The target is a nucleotidyltransferase family protein from an unclassified Cyanobium.

Target sequence: MNIPAQPQVQCIWLFGSRAMGREQPGSDLDLCLEAPQLNHSDRLRLMNAVDDLCLPWQVDLVLRHELPAELEEHVQRMGRCLWTKP

Starting minibinder sequence: MSYEELIRRSENPEAFRYLRREFRKYRREGESLESIMRSLRALWRVEDGNVYIRVEGTDKEYKIPKEIADFFMEQYKKFYENPEAVVDVIAELL

Predicted structure:
């Protein structure tokens, strides 16, 4: 299956307890995708694919443009950009 | 082979799901990372280049080539000690 180039994720932000240095060993990995062209269906597909990776923590993926204002402001102030599109 | 390719192409994905479940269980019980890794390896029987992982309380075993099982364990340690390393793996799904 030849898949078109993936929609454009421009940045992956770490936010939440891990971004603030307040995580416990079992804390979720809270990631916010800067990807204005992705929709809810895309997010669900990505979350399923991430779950299949069998990672040690629960990973929470959210789209920045779908966040409530309070969380978007948190990402803006406290988030750490862990990955930027090359 | 990347971690993503290893997991997605595995002939025995249930083995990795079981190891994750046990990892998370020991973590909830308060074990250190080193203790968790030791506890996971204690589930292993190594024979002829393969790891056989017994599911506790059952007669079921999962079979994984030893090099693959070792790679998985090293990646788990890496991800646990440095959560940011997981982002590179997730980025490959994008």
């Amino acid at each position: 299956m030849n898949i078109p180039a993936q929609p454009q994720v421009q940045c992956i932000w770490l936010f939440g307890s891990r971004a603030m240095g307040r995580e416990q060993p079992g804390s979720d990995l809270d990631l916010c995708l800067e990807a204005p062209q992705l929709n809810h269906s895309d997010r669900l597909r990505l979350m399923n694919a991430v779950d299949d990776l069998c990672l040690p923590w629960q990973v929470d993926l959210v789209l920045r443009h779908e966040l409530p204002a309070e969380l978007e402001e948190h990402v803006q102030r406290m988030g750490r950009c862990l990955w930027t599109k090359p | 082979m990347s971690y993503e390719e290893l997991i997605r192409r595995s002939e025995n994905p249930e083995a990795f799901r079981y190891l994750r479940r046990e990892f998370r269980k020991y973590r909830r019980e308060g074990e250190s990372l080193e203790s968790i890794m030791r506890s996971l390896r204690a589930l292993w029987r190594v024979e002829d280049g393969n790891v056989y992982i017994r599911v506790e309380g059952t007669d079921k075993e999962y079979k994984i080539p030893k090099e693959i099982a070792d790679f998985f364990m090293e990646q788990y340690k890496k991800f646990y000690e440095n959560p940011e390393a997981v982002v590179d793996v997730i980025a490959e799904l994008l």

Nothing here rests on measurement: every structure and every effect on binding is a computed prediction.

## Round 1: Val89Trp + Ala91Phe

With Val89Trp + Ala91Phe, the design is expected to be a much weaker binder than the starting sequence, which remains the baseline. Both positions lie in binder helix 5 and keep their target partners, Leu53 and Trp83 respectively, without finding new ones. Binder Tyr3 loses its hydrogen bond to the Leu53 backbone. One or both aromatic rings may be too bulky for the space.

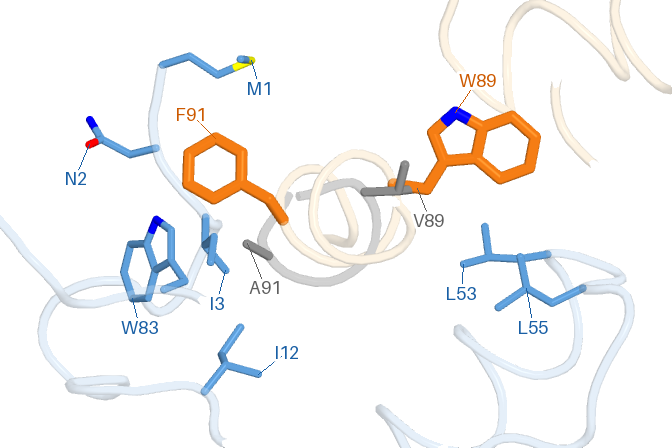
Val89Trp and Ala91Phe, with old side chains in gray, new ones in orange, and target residues including Leu53, Leu55 and Trp83 in blue. These views use one predicted model apiece and draw its polar contacts as dashes; only those that persist from model to model count as bonds in the text.

## Round 2: Phe79Val

Phe79Val, in helix 4, makes the design less likely to bind, by the model, and is dropped. Phenylalanine lies against target Leu55, Pro56 and Trp57, whereas valine does not reach Trp57. The binder shifts, gaining salt bridges to target Asp51 and Asp52 but losing helix 1 packing against Leu53 and Leu55. Valine is probably too small to support this target loop.

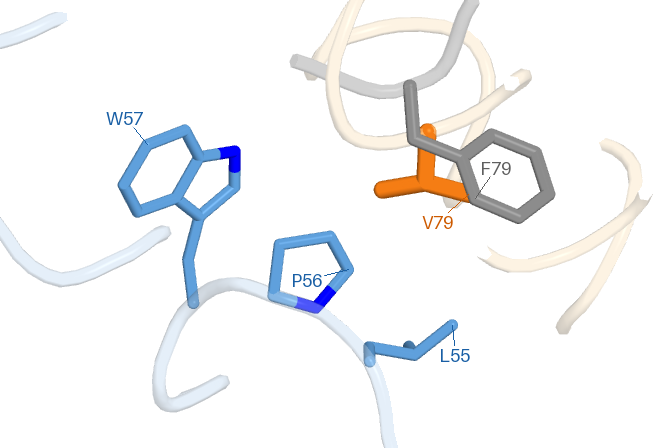
Phe79Val beside target Leu55, Pro56 and Trp57.

## Round 3: Arg20Gln + Leu94Val

The Arg20Gln + Leu94Val design is expected to be a stronger binder and becomes the baseline. In helix 2, position 20 trades its salt bridge and hydrogen bond with target Asp51 for a hydrogen bond to the target's Leu55 backbone. Binder Arg17 takes over the Asp51 interactions, so the neutral amide may allow a better division of polar partners. At the binder's C-terminus, valine retains leucine's contacts with target Val9, Leu46 and Trp83. Neither substitution can be credited alone.

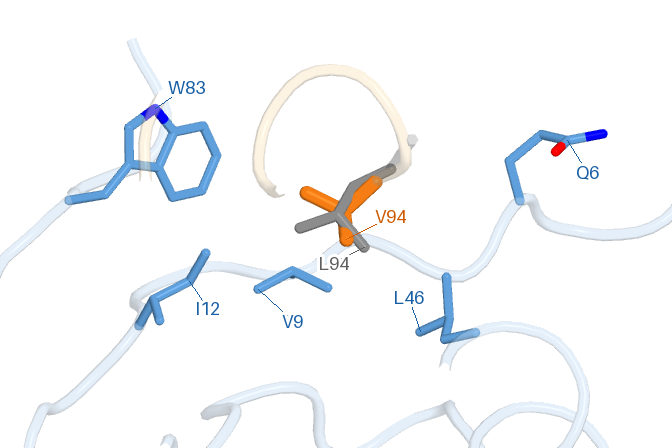
Leu94Val among target Val9, Ile12, Leu46 and Trp83.

## Round 4: Arg24Trp + Val87Trp

By the model, Arg24Trp + Val87Trp leaves the design far less likely to bind, and the baseline stands. In helix 2, Trp24 covers more of the target loop but lacks arginine's hydrogen bond to the Trp57 backbone. In helix 5, Trp87 gains target Leu29 while losing Ile12 and Trp83, and binder Ile90 parts from target Val50. Lost hydrogen bonding, crowding under helix 5, or both could be responsible.

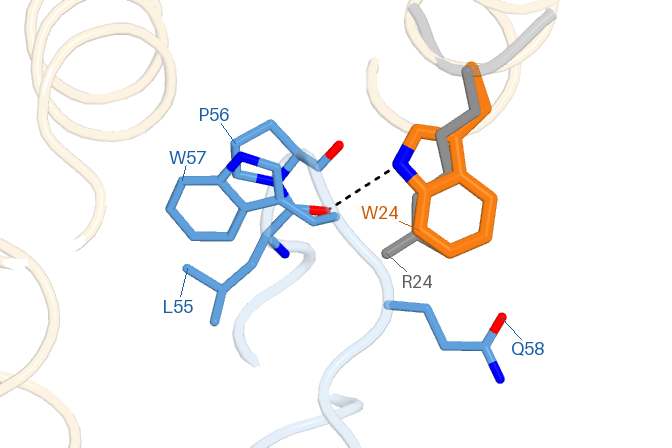
Arg24Trp alongside target Leu55, Pro56, Trp57 and Gln58.

## Round 5: Phe16Gln + Phe72Trp

A much weaker binder is expected from Phe16Gln + Phe72Trp, so neither is kept. Position 16 in helix 2 still rests against target Cys54, and position 72 in helix 4 still only grazes it. These contacts explain little, although replacing both phenylalanines might disturb packing between the binder's own helices.

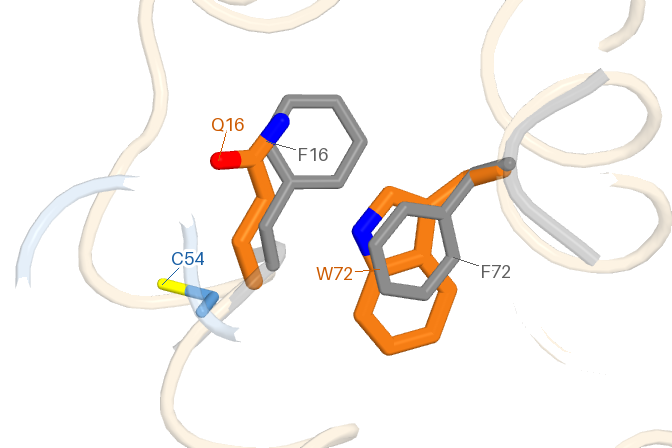
Phe16Gln and Phe72Trp around target Cys54.

## Round 6: Phe72Tyr

Phe72Tyr is set aside because the design is less likely to bind, by the model. Position 72 turns a glancing contact with target Cys54 into a hydrogen bond to its backbone, but binder Arg27 loses its contact with target Gly26 and its hydrogen bond to Pro56. The new bond may not repay these losses or the cost of taking a hydroxyl out of water.

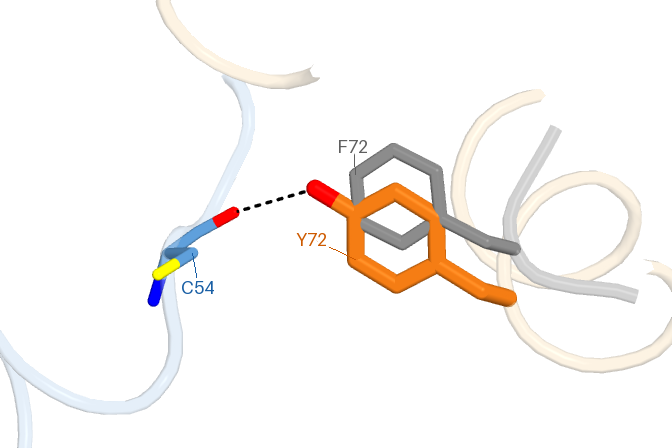
Phe72Tyr next to target Cys54.

## Round 7: Phe79Trp + Val89Ala

Phe79Trp + Val89Ala is expected to give a stronger binder, and both substitutions join the baseline. Trp79 meets target Leu55, Pro56 and Trp57 as phenylalanine does, but with a broader ring. Ala89, like valine, only brushes target Leu53. Binder Ile90 and Leu93 gain packing against target Leu55 and Leu53 respectively, while binder Tyr3, Ile7 and Val86 lose some. The larger ring, a closer approach of helix 5, or both may account for the gain.

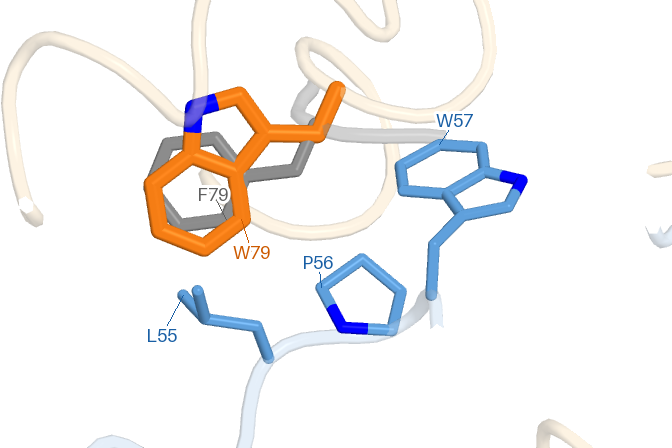
Phe79Trp beside target Leu55, Pro56 and Trp57.

## Round 8: Arg27Lys + Ile90Arg

The model finds the Arg27Lys + Ile90Arg design far less likely to bind, and it is discarded. In helix 2, Lys27 exchanges a hydrogen bond to the target's Pro56 backbone for a salt bridge with Asp28. In helix 5, Arg90 abandons isoleucine's target partners, Val50, Leu55 and Val59, for Pro4 and Trp83. A charged group plausibly suits that hydrophobic patch poorly, though its effect is not isolated.

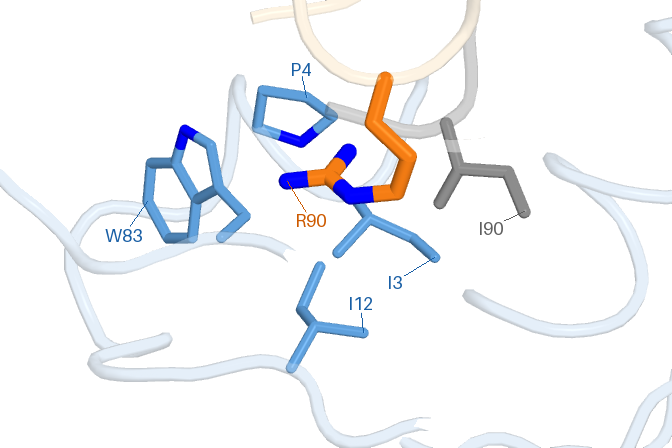
Ile90Arg near target Pro4, Ile12 and Trp83, with the old binder superimposed on the new pose.

## Round 9: Tyr76Phe

Tyr76Phe, in helix 4, is expected to make a much weaker binder and is not adopted. Phenylalanine keeps the contact with target Pro56 and adds packing against Cys54 and Leu55, but tyrosine's hydrogen bond to the Cys54 backbone disappears. Since only the hydroxyl is removed, that bond appears to be worth more than the extra nonpolar contact.

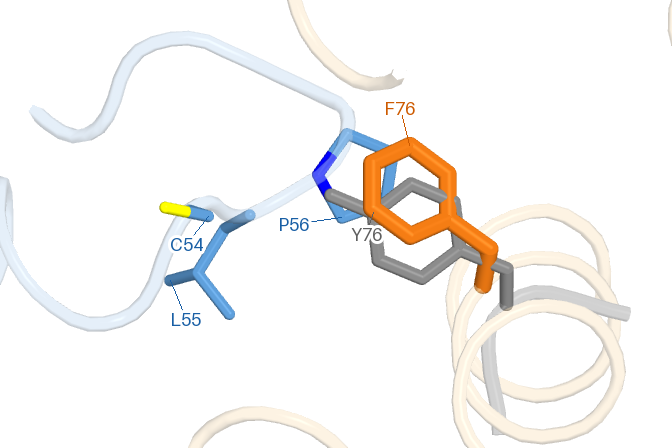
Tyr76Phe with target Cys54, Leu55 and Pro56.

## Round 10: Trp79Tyr

With Trp79Tyr, the design is far less likely to bind, by the model, so tryptophan stays. Tyrosine holds target Leu55 and Pro56 but misses Trp57, as valine does in round 2. Reach across the loop seems to matter in this baseline, and a ring with a polar tip may be a poor replacement for the broad indole.

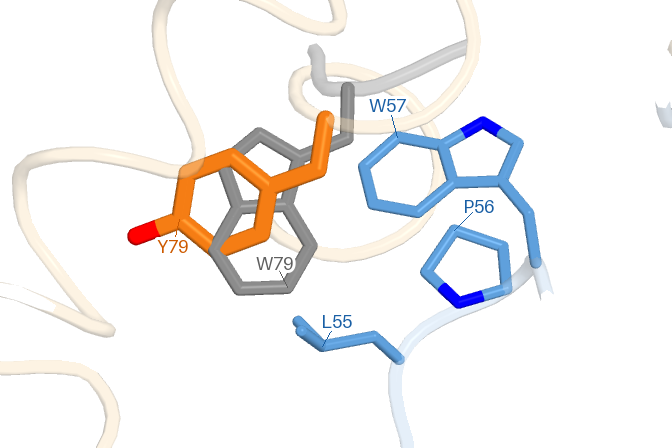
Trp79Tyr beside target Leu55, Pro56 and Trp57.

## Round 11: Tyr3Arg

Tyr3Arg, in helix 1, is rejected as a design expected to be a much weaker binder. Tyrosine both leans on target Leu53 and hydrogen-bonds to its backbone, while arginine finds no lasting partner on the target. Binder Glu4 and Ile90 also lose packing. The rigid ring probably secures this edge of the interface in a way that a flexible, charged chain cannot.

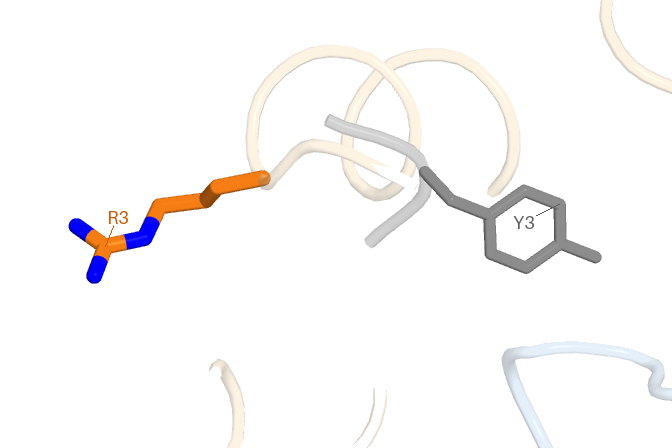
Tyr3Arg, with the old binder superimposed on the new pose and no target residue near enough to draw.

## Round 12: Ile7Arg + Glu84Trp

Ile7Arg + Glu84Trp makes binding far less likely, by the model, and the baseline is unchanged. In helix 1, Arg7 replaces marginal contacts with a hydrogen bond to the target's Asp52 backbone and packing against Leu53. In helix 5, Trp84 keeps target Leu14 and Leu82 but cannot form glutamate's salt bridge with target Arg80. Losing that charge pair is a plausible cause, though Arg7 may contribute.

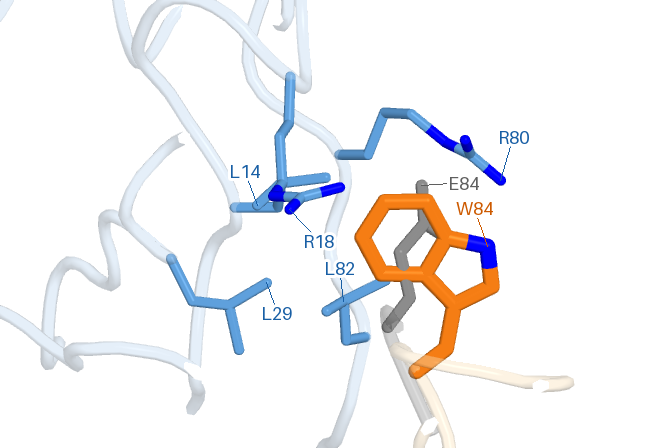
Glu84Trp among target Leu14, Arg18, Arg80 and Leu82.

## Round 13: Phe72Tyr

Applied to the present baseline, Phe72Tyr is expected to yield a much weaker binder and is again dropped. This time tyrosine only skims target Cys54, as phenylalanine does, and forms no hydrogen bond to it. The contacts do not explain the result, but both attempts suggest that a hydroxyl is unwelcome here.

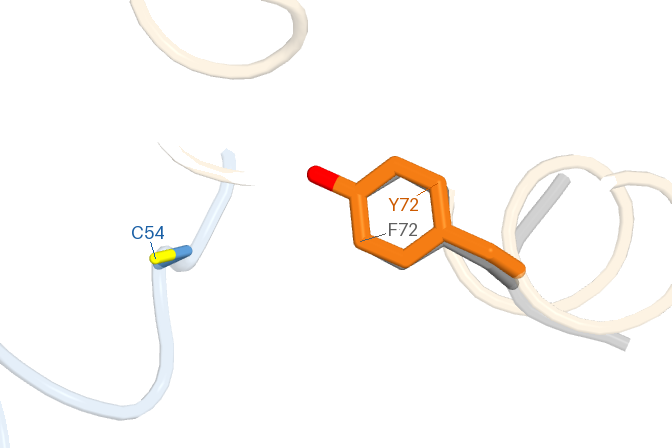
Phe72Tyr near target Cys54.

## Round 14: Arg17Lys + Val94Ala

The design carrying Arg17Lys + Val94Ala is far less likely to bind, by the model, and goes no further. In helix 2, lysine preserves the hydrogen bond to the target's Asp51 backbone but loses the salt bridges with Asp51 and Asp52. Ala94 no longer reaches target Trp83. Either change could matter: arginine's broad guanidinium group can span neighbouring carboxylates more readily than lysine's amine, and alanine offers little hydrophobic surface.

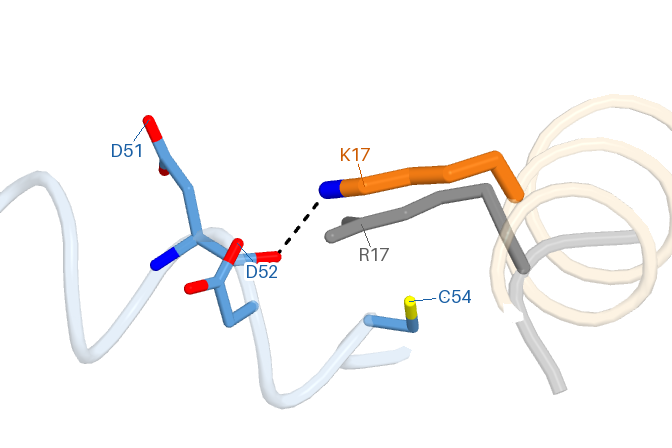
Arg17Lys with target Asp51, Asp52 and Cys54.

## Round 15: Tyr80Lys + Ile90Met

Tyr80Lys + Ile90Met is expected to produce a much weaker binder and is discarded. In the baseline, Tyr80 of helix 4 lies against target Trp57, and binder Ile90 sits among target Val50, Leu55 and Val59. The model cannot place the variant reliably, so its contacts are unknown and neither substitution can be singled out.

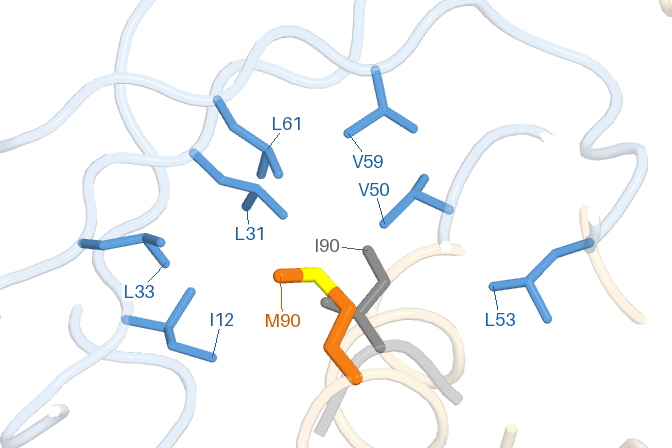
Ile90Met with target residues including Val50, Leu53 and Val59.

## Round 16: Arg8Ile + Pro83Asp

By the model, the Arg8Ile + Pro83Asp design is less likely to bind, and the baseline holds. Position 8 in helix 1 has no persistent target contact before or after. In helix 5, Asp83 forms a salt bridge with target Arg18 and touches Leu29, but gives up proline's contact with Trp57. Binder Tyr3 and Phe16 also lose hold of target Leu53 and Cys54 respectively, and these losses may outweigh the new charge pair.

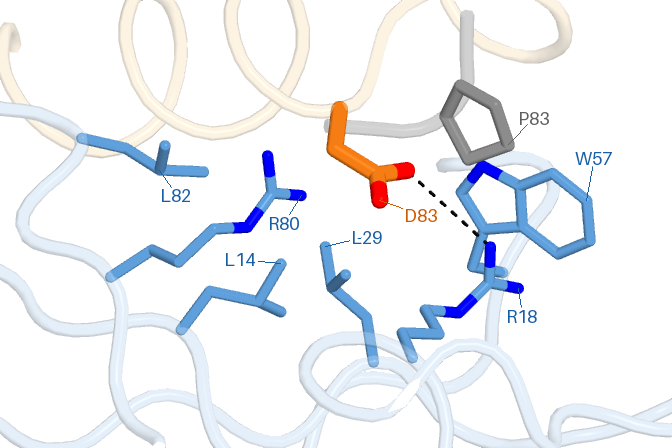
Pro83Asp among target Arg18, Leu29 and Trp57.

## Round 17: Val86Ile

Val86Ile, in helix 5, is expected to make a stronger binder and is kept. Valine touches only target Trp57, while isoleucine also reaches Leu29 and Pro56. The extra carbon probably fills a hydrophobic gap while preserving the branched shape. Binder Trp79 loses its contact with target Trp57, which is evidently tolerable with Ile86 against the loop.

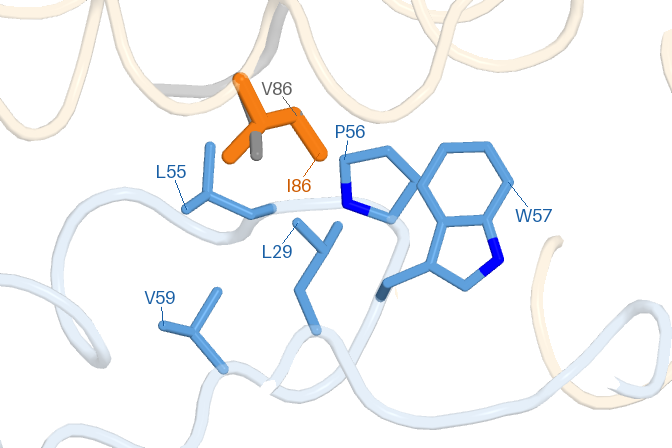
Val86Ile among target Leu29, Pro56 and Trp57.

## What the predictions favor

The best design carries Arg20Gln + Phe79Trp + Val86Ile + Val89Ala + Leu94Val. It is expected to be a much stronger binder than the starting design, and its interface is modelled with confidence.

Final sequence: MSYEELIRRSENPEAFRYLQREFRKYRREGESLESIMRSLRALWRVEDGNVYIRVEGTDKEYKIPKEIADFFMEQYKKWYENPEAIVDAIAELV

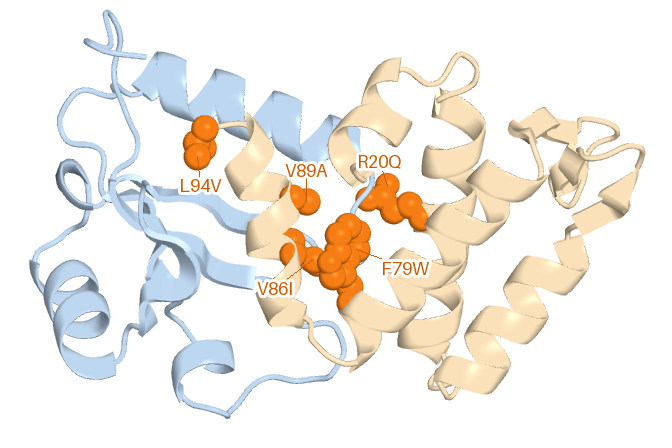
The final complex, with the target in pale blue, the binder in pale orange, and side chains that differ from the start as orange spheres.

The predictions favor a binder that surrounds the target segment from Leu53 to Trp57 and hydrogen-bonds to its backbone. Binder Tyr3, Gln20, Arg24, Arg27 and Tyr76 supply those bonds, and single substitutions give the clearest support to the two tyrosines. Binder Phe16, Phe23, Trp79 and Tyr80 add an aromatic lining, with position 79 preferring a large, mostly nonpolar ring to valine or tyrosine.

From helix 5 to the C-terminus, the model favors moderately sized aliphatic side chains against the target's hydrophobic surface: Ile86, Val87, Ile90, Leu93 and Val94, with alanine at 89 and 91. Only the benefit of Ile86 is shown in isolation. The favored charges have specific partners, binder Arg17 pairing with target Asp51 and Asp52, and binder Glu84 with target Arg80.

The predictions argue against removing the hydroxyl at binder position 76 or adding one at 72. Less certainly, since the evidence comes from paired substitutions, they discourage bulky rings at 87, 89 and 91, a charge at 90, and loss of the salt bridges at 17 and 84.